# A nanobody against possum interleukin-1 beta, change by change

The nanobody covered a patch of strands and loops on interleukin-1 beta from the brushtail possum, Trichosurus vulpecula. This surface mixed exposed hydrophobic side chains with polar and charged ones, and included the strand near the target's C-terminus.

Target sequence: IYESDSSFRLVSSQDCTIQDINQKCLALSKASELRALHLNGRNISQQVIFSMKYLLGDIGSQKTHVVLCIKKNNLYLSCVRRGEKPILQLEQIANFPSINVEKRFIFNKVEINNTTEFESAEYPNWYISTSQMDEQPVFLGNIRGGKDITDFILADF

Starting binder sequence: EVQLVESGGGLVQPGGSLRLSCAASGFTVSDNIMSWVRQAPGKGLEWIGTILADGTINYNPSLKSLVTISRDNSKNTLYLQMNSLRAEDTATYYCAALVKRKGRRFPLLRQYWGQGTTVTVSS

All structures and outcomes here came from computation, and none was measured experimentally. Residues are numbered sequentially along each chain, without an antibody numbering scheme.

At the start, the binder's framework residues L45, Y94 and W113 gathered around the target loop from G57 to G60. The binder's third hypervariable loop, CDR3, laid L98 and L109 against target Y54, and F106 against target Q14, C16 and the stretch from L154 to D156. Each trial made a change to the best design so far, called the incumbent, and was compared with it.

## Trial 1: L108K

Binder L108, in CDR3, rested against target E111 and was changed to lysine. The variant ranked worse and was dropped. K108 still touched E111 and added a hydrogen bond to the backbone of target N113. No salt bridge appeared, so the lysine may have paid for shedding water without gaining a charged partner.

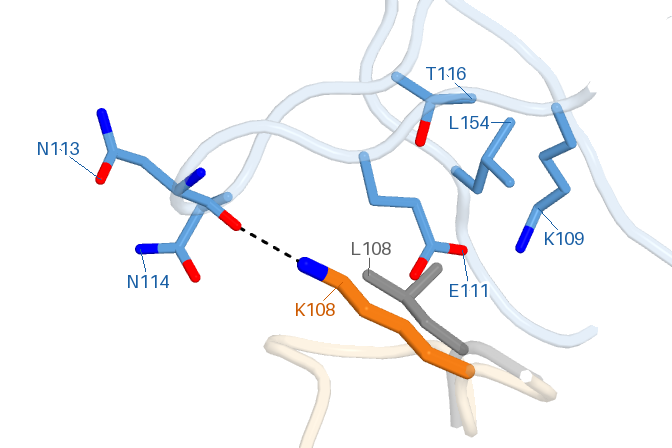
L108K near target E111 and N113, with the old side chain gray, the new one orange and target residues blue. In every panel, a dashed line is a polar contact in that particular model; a bond that most other predictions lack is treated as absent in the text.

## Trial 2: R101K

Lysine replaced R101, a CDR3 residue that only grazed target E111. Predicted affinity was essentially unchanged, and the incumbent stayed. K101 made no steady contact with the target, suggesting that this position lay too far out for the choice of basic residue to matter.

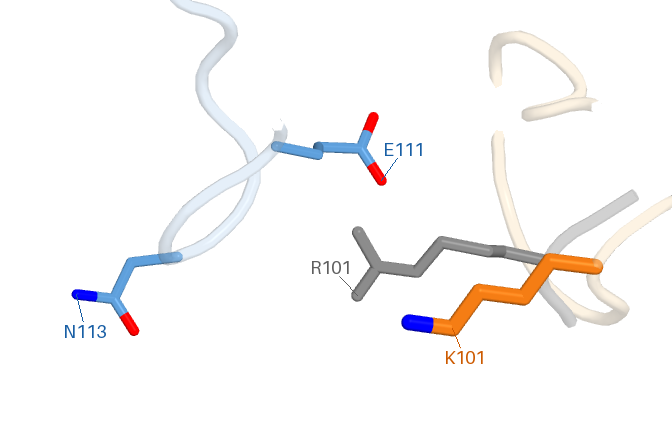
R101K with target E111 and N113.

## Trial 3: P107T

CDR3 residue P107, in faint contact with target Q14 and D156, became threonine. Predicted affinity increased greatly, making this the new incumbent.

The backbone of T107 hydrogen-bonded to both target residues, and its side chain also bonded to D156. Nearby, the backbone of binder L109 switched partners from target T64 to K109. Proline has no backbone NH and restricts the chain's shape, so threonine probably helped both by freeing the backbone to pair with the target and by supplying a hydroxyl.

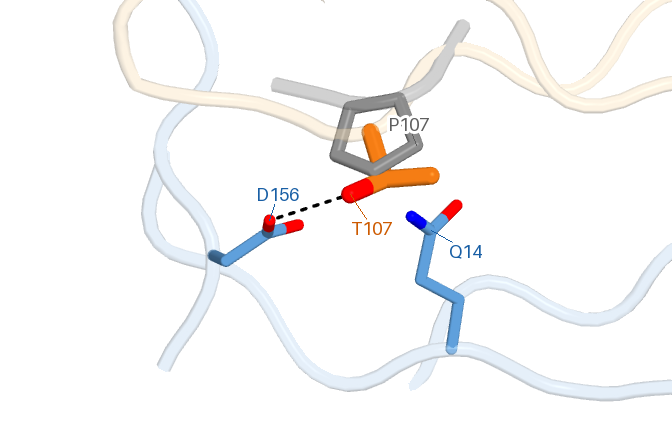
P107T beside target Q14 and D156.

## Trial 4: L109R

Arginine replaced CDR3 residue L109, which lay against target Q14 and Y54 while its backbone bonded to target K109. The design ranked better and was carried forward. R109 kept the Y54 contact and backbone bond, but no longer leaned on Q14. With no new contact to explain the gain, attraction to the acidic residues on this face of the target was only a possibility.

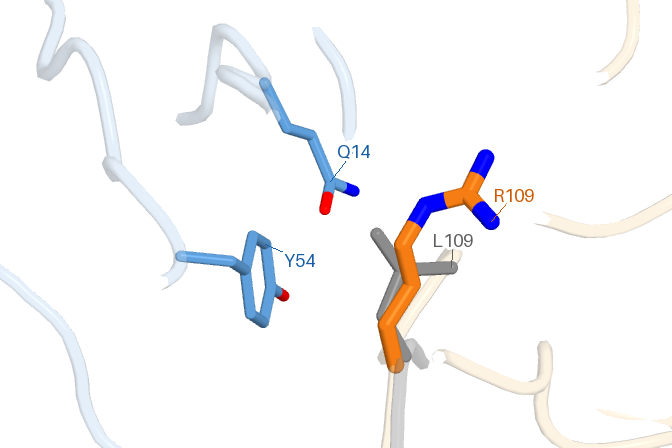
L109R with target Q14 and Y54.

## Trial 5: R110K

R110, next along CDR3, brushed target Q62 and T64 and was changed to lysine. The two designs ranked about equally, so arginine remained. K110 touched the same residues just as lightly, as might be expected of a charge-preserving swap at the edge of an interface.

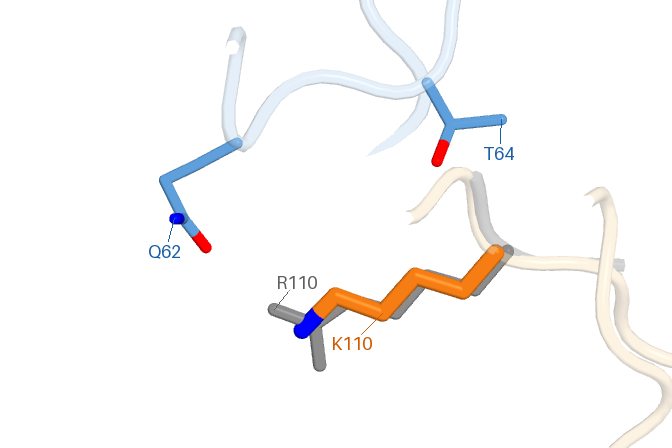
R110K near target Q62 and T64.

## Trial 6: T107V

Binder T107 bonded to target Q14 and D156 through its backbone, and to D156 through its hydroxyl. Changing it to valine was computed to be unfavorable, and threonine stayed. V107 preserved the backbone bonds but lost the side-chain bond. Valine has nearly the shape of threonine, with a methyl in place of the hydroxyl, so the comparison suggested that the hydroxyl mattered, although contacts elsewhere shifted too.

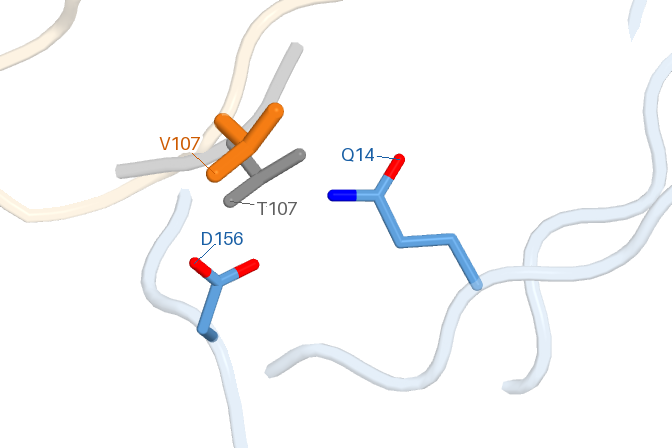
T107V beside target Q14 and D156.

## Trial 7: T107Y

The same threonine, bonded to target Q14 and D156, was next changed to tyrosine. This variant probably ranked worse and was not adopted. Y107 retained the backbone bonds, but its side chain rested on D156 without hydrogen-bonding to it. A hydroxyl at the far end of a ring was presumably too distant to stand in for threonine's.

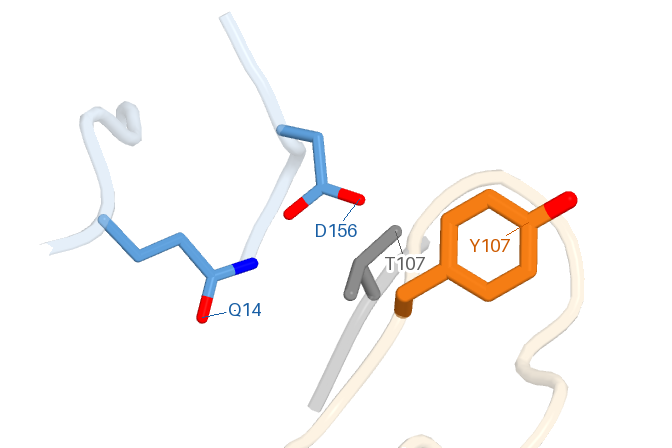
T107Y with target Q14 and D156.

## Trial 8: T50F

In the binder's CDR2, T50 scarcely reached target V11 and was replaced with phenylalanine. The change was computed to be roughly neutral and was left out. The ring settled against target R9 and V11, while the backbone bonds from binder R109 and Q111 to target K109 and T64 disappeared. The gains and losses may have cancelled.

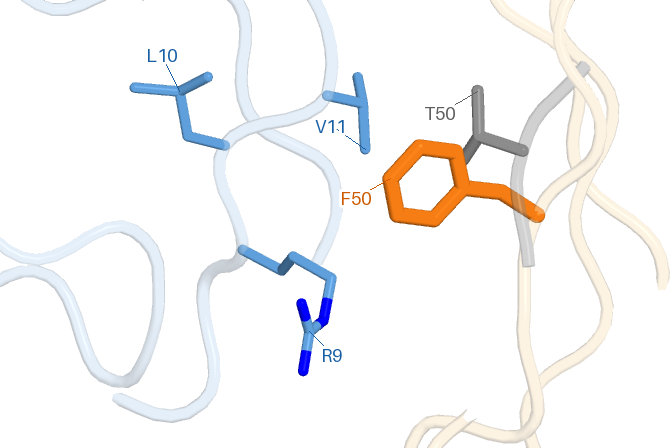
T50F near target R9, L10 and V11.

## Trial 9: L108S

Binder L108, still lying against target E111, was changed to serine. Predicted affinity increased, and the variant became the incumbent. S108 hydrogen-bonded to E111, and binder F106 gained contact with target M52. A small hydroxyl probably suited the carboxylate better than leucine's hydrocarbon did, and it made a direct bond to E111 that the longer lysine had not.

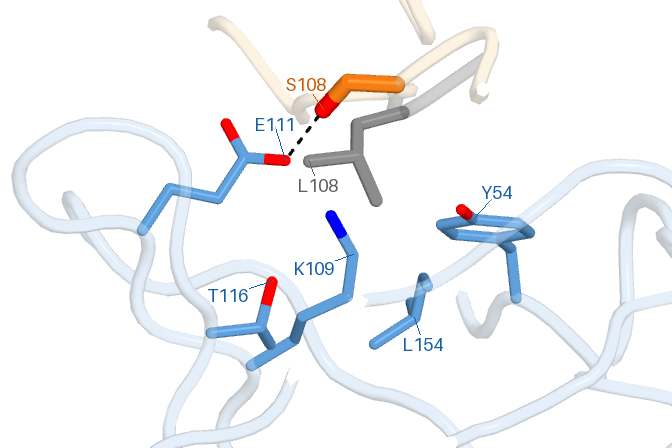
L108S among target Y54, K109, E111, T116 and L154.

## Trial 10: L98N

Asparagine replaced L98, near the start of CDR3, where leucine pressed on target Y54. The result ranked far worse and was discarded. N98 only skimmed target V11 and Y54, and the bond from binder S108 to target E111 was lost. An amide is close to leucine in size but prefers water, so it probably could not sustain the hydrophobic contact with the tyrosine.

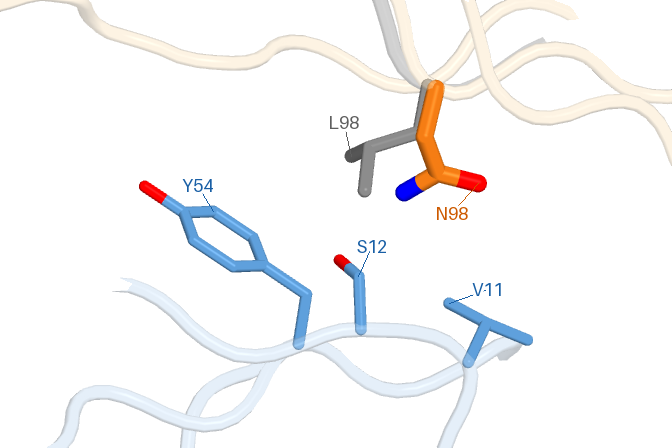
L98N with target V11, S12 and Y54.

## Trial 11: R109L

Binder R109 was returned to leucine. In the current incumbent, the arginine touched target Q14 and Y54, hydrogen-bonded to Q14, and bonded through its backbone to target K109. Predicted affinity hardly moved, so R109 was retained.

L109 kept the Y54 contact and made backbone bonds to target Y54 and K109, perhaps offsetting the loss of Q14 and of binder T107's side-chain bond. Arginine's earlier advantage may have depended on its neighbor at position 108.

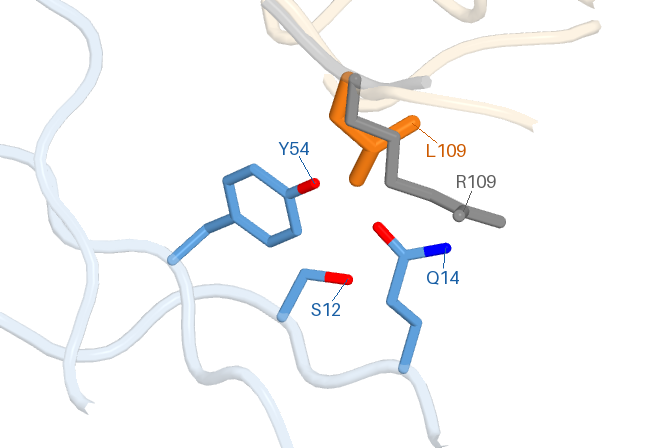
R109L near target S12, Q14 and Y54.

## Trial 12: R109Q

Glutamine took the place of binder R109 against target Q14 and Y54. Predicted affinity decreased slightly, leaving the incumbent in place. Q109 held the Y54 contact and the backbone bond to target K109 but let go of Q14, and binder T107 lost its side-chain bond to target D156. The fairly long, flexible glutamine seemed to be a partial substitute.

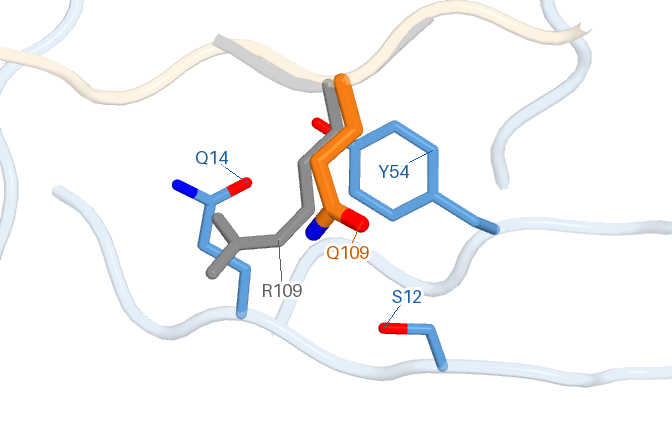
R109Q with target S12, Q14 and Y54.

## Trial 13: L98F

Binder L98, seated on target Y54, was changed to phenylalanine. This was computed to be unfavorable, and leucine stayed. F98 reached target V11, L55 and L56 as well as Y54, but binder R109 lost its hold on target Q14, and binder L45 left target G57. The larger ring may have made its extra contacts at the expense of the surrounding fit.

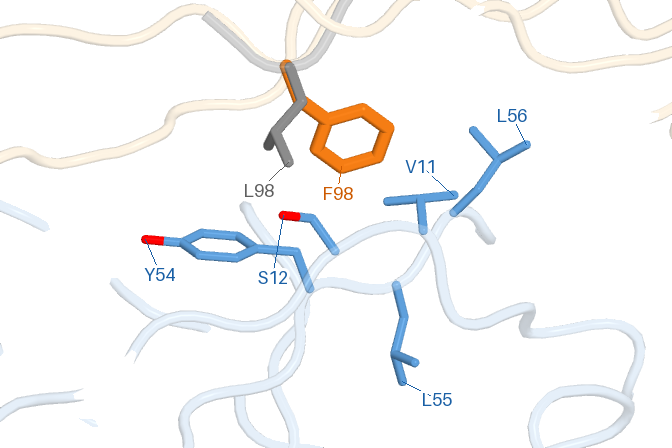
L98F among target V11, S12, Y54, L55 and L56.

## Trial 14: R109S

Binder R109, which spanned target Q14 and Y54, was shortened to serine. The variant ranked worse and was set aside. S109 still touched Y54 and kept the backbone bond to target K109, but the Q14 contacts were gone. Serine was probably too small to cover this surface as arginine or leucine had.

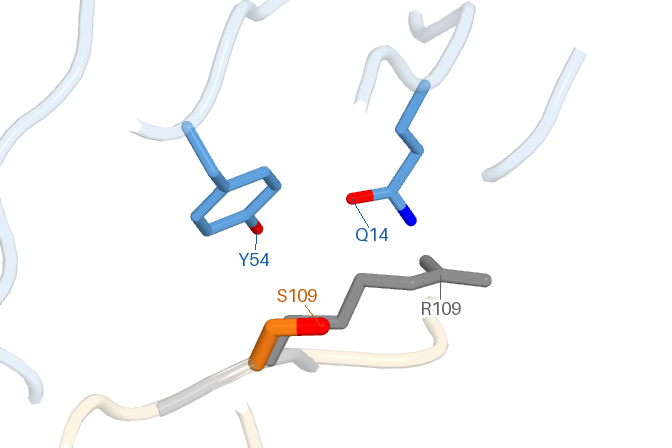
R109S beside target Q14 and Y54.

## Trial 15: R109I

Isoleucine was substituted for binder R109 at its contact with target Q14 and Y54. Predicted affinity decreased, so arginine remained. I109 retained Y54 and the backbone bond to target K109 while losing Q14. Leucine had also lost Q14 without a penalty, which pointed to shape: isoleucine branches next to the backbone and may have fitted less comfortably.

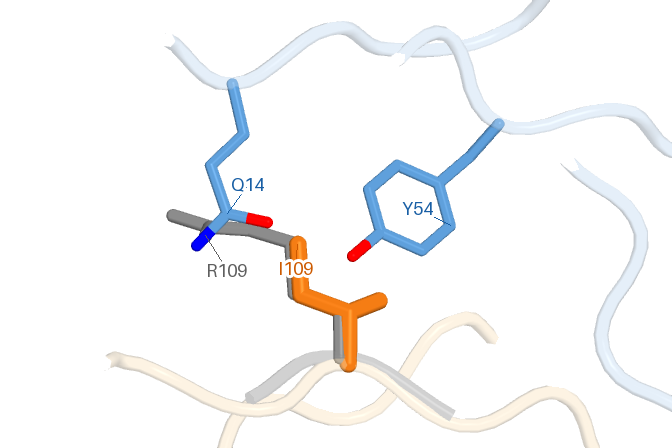
R109I with target Q14 and Y54.

## Trial 16: R109E

Changing binder R109 to glutamate reversed the charge lying against target Q14 and Y54. The change was computed to be strongly unfavorable and was not kept. E109 touched Y54 and hydrogen-bonded to target S12, but lost Q14 and the backbone bond to target K109. Binder T107 also lost its side-chain bond to target D156. Since the similarly sized glutamine cost little, the likely cause was negative charge on a face that already carried target E111 and D156.

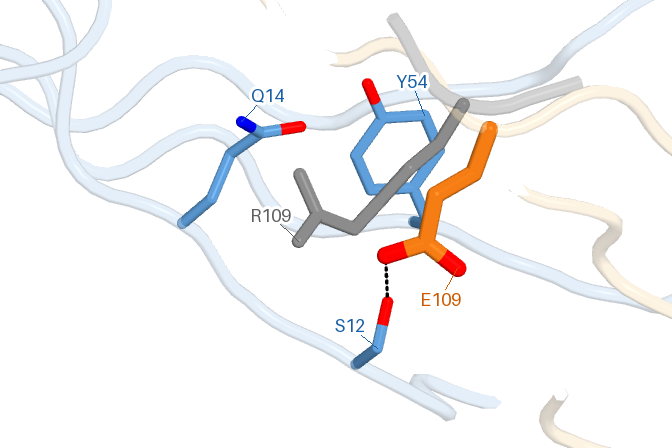
R109E near target S12, Q14 and Y54.

## The final design

The best design was the incumbent from trial 9, carrying P107T/L108S/L109R. It ranked far better than the starting nanobody, and its interface was predicted with confidence.

Final binder sequence: EVQLVESGGGLVQPGGSLRLSCAASGFTVSDNIMSWVRQAPGKGLEWIGTILADGTINYNPSLKSLVTISRDNSKNTLYLQMNSLRAEDTATYYCAALVKRKGRRFTSRRQYWGQGTTVTVSS

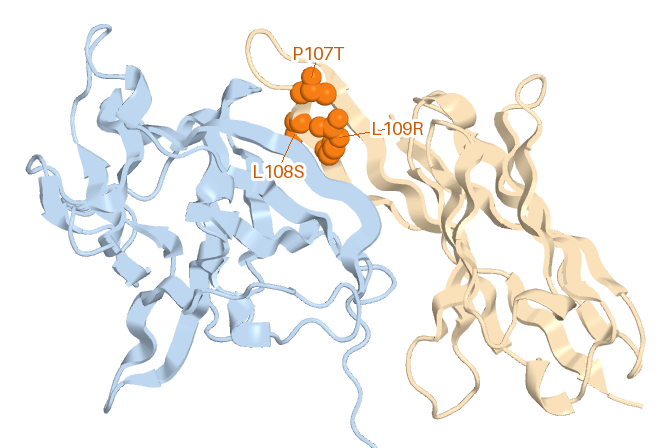
The whole final complex, with the target pale blue, the binder pale orange and the side chains of P107T/L108S/L109R as orange spheres.

## What this target wants from a binder

The predictions favored a CDR3 that hydrogen-bonded through its backbone to target Q14, K109 and D156. At binder position 107 they preferred threonine, with a free backbone NH and a hydroxyl within reach of target D156. At 108 they preferred a small hydrogen-bond donor, serine, facing target E111. Against target Y54, they favored a medium-sized hydrophobic residue, leucine, at binder position 98, and arginine or leucine at 109.

Binder F106 covered target Q14, M52 and the C-terminal strand, while framework residues V37, Q39, L45, Y94 and W113 surrounded target I59. These positions carried much of the modelled interface but were never varied, so their preferences remained untested. The changes tried at binder positions 50, 101 and 110 made little difference.

The predictions argued against proline, valine and probably tyrosine at binder position 107, leucine or lysine at 108, and either a polar amide or a bulky ring at 98. At 109 they disfavored a short side chain, branching next to the backbone and, most of all, a negative charge.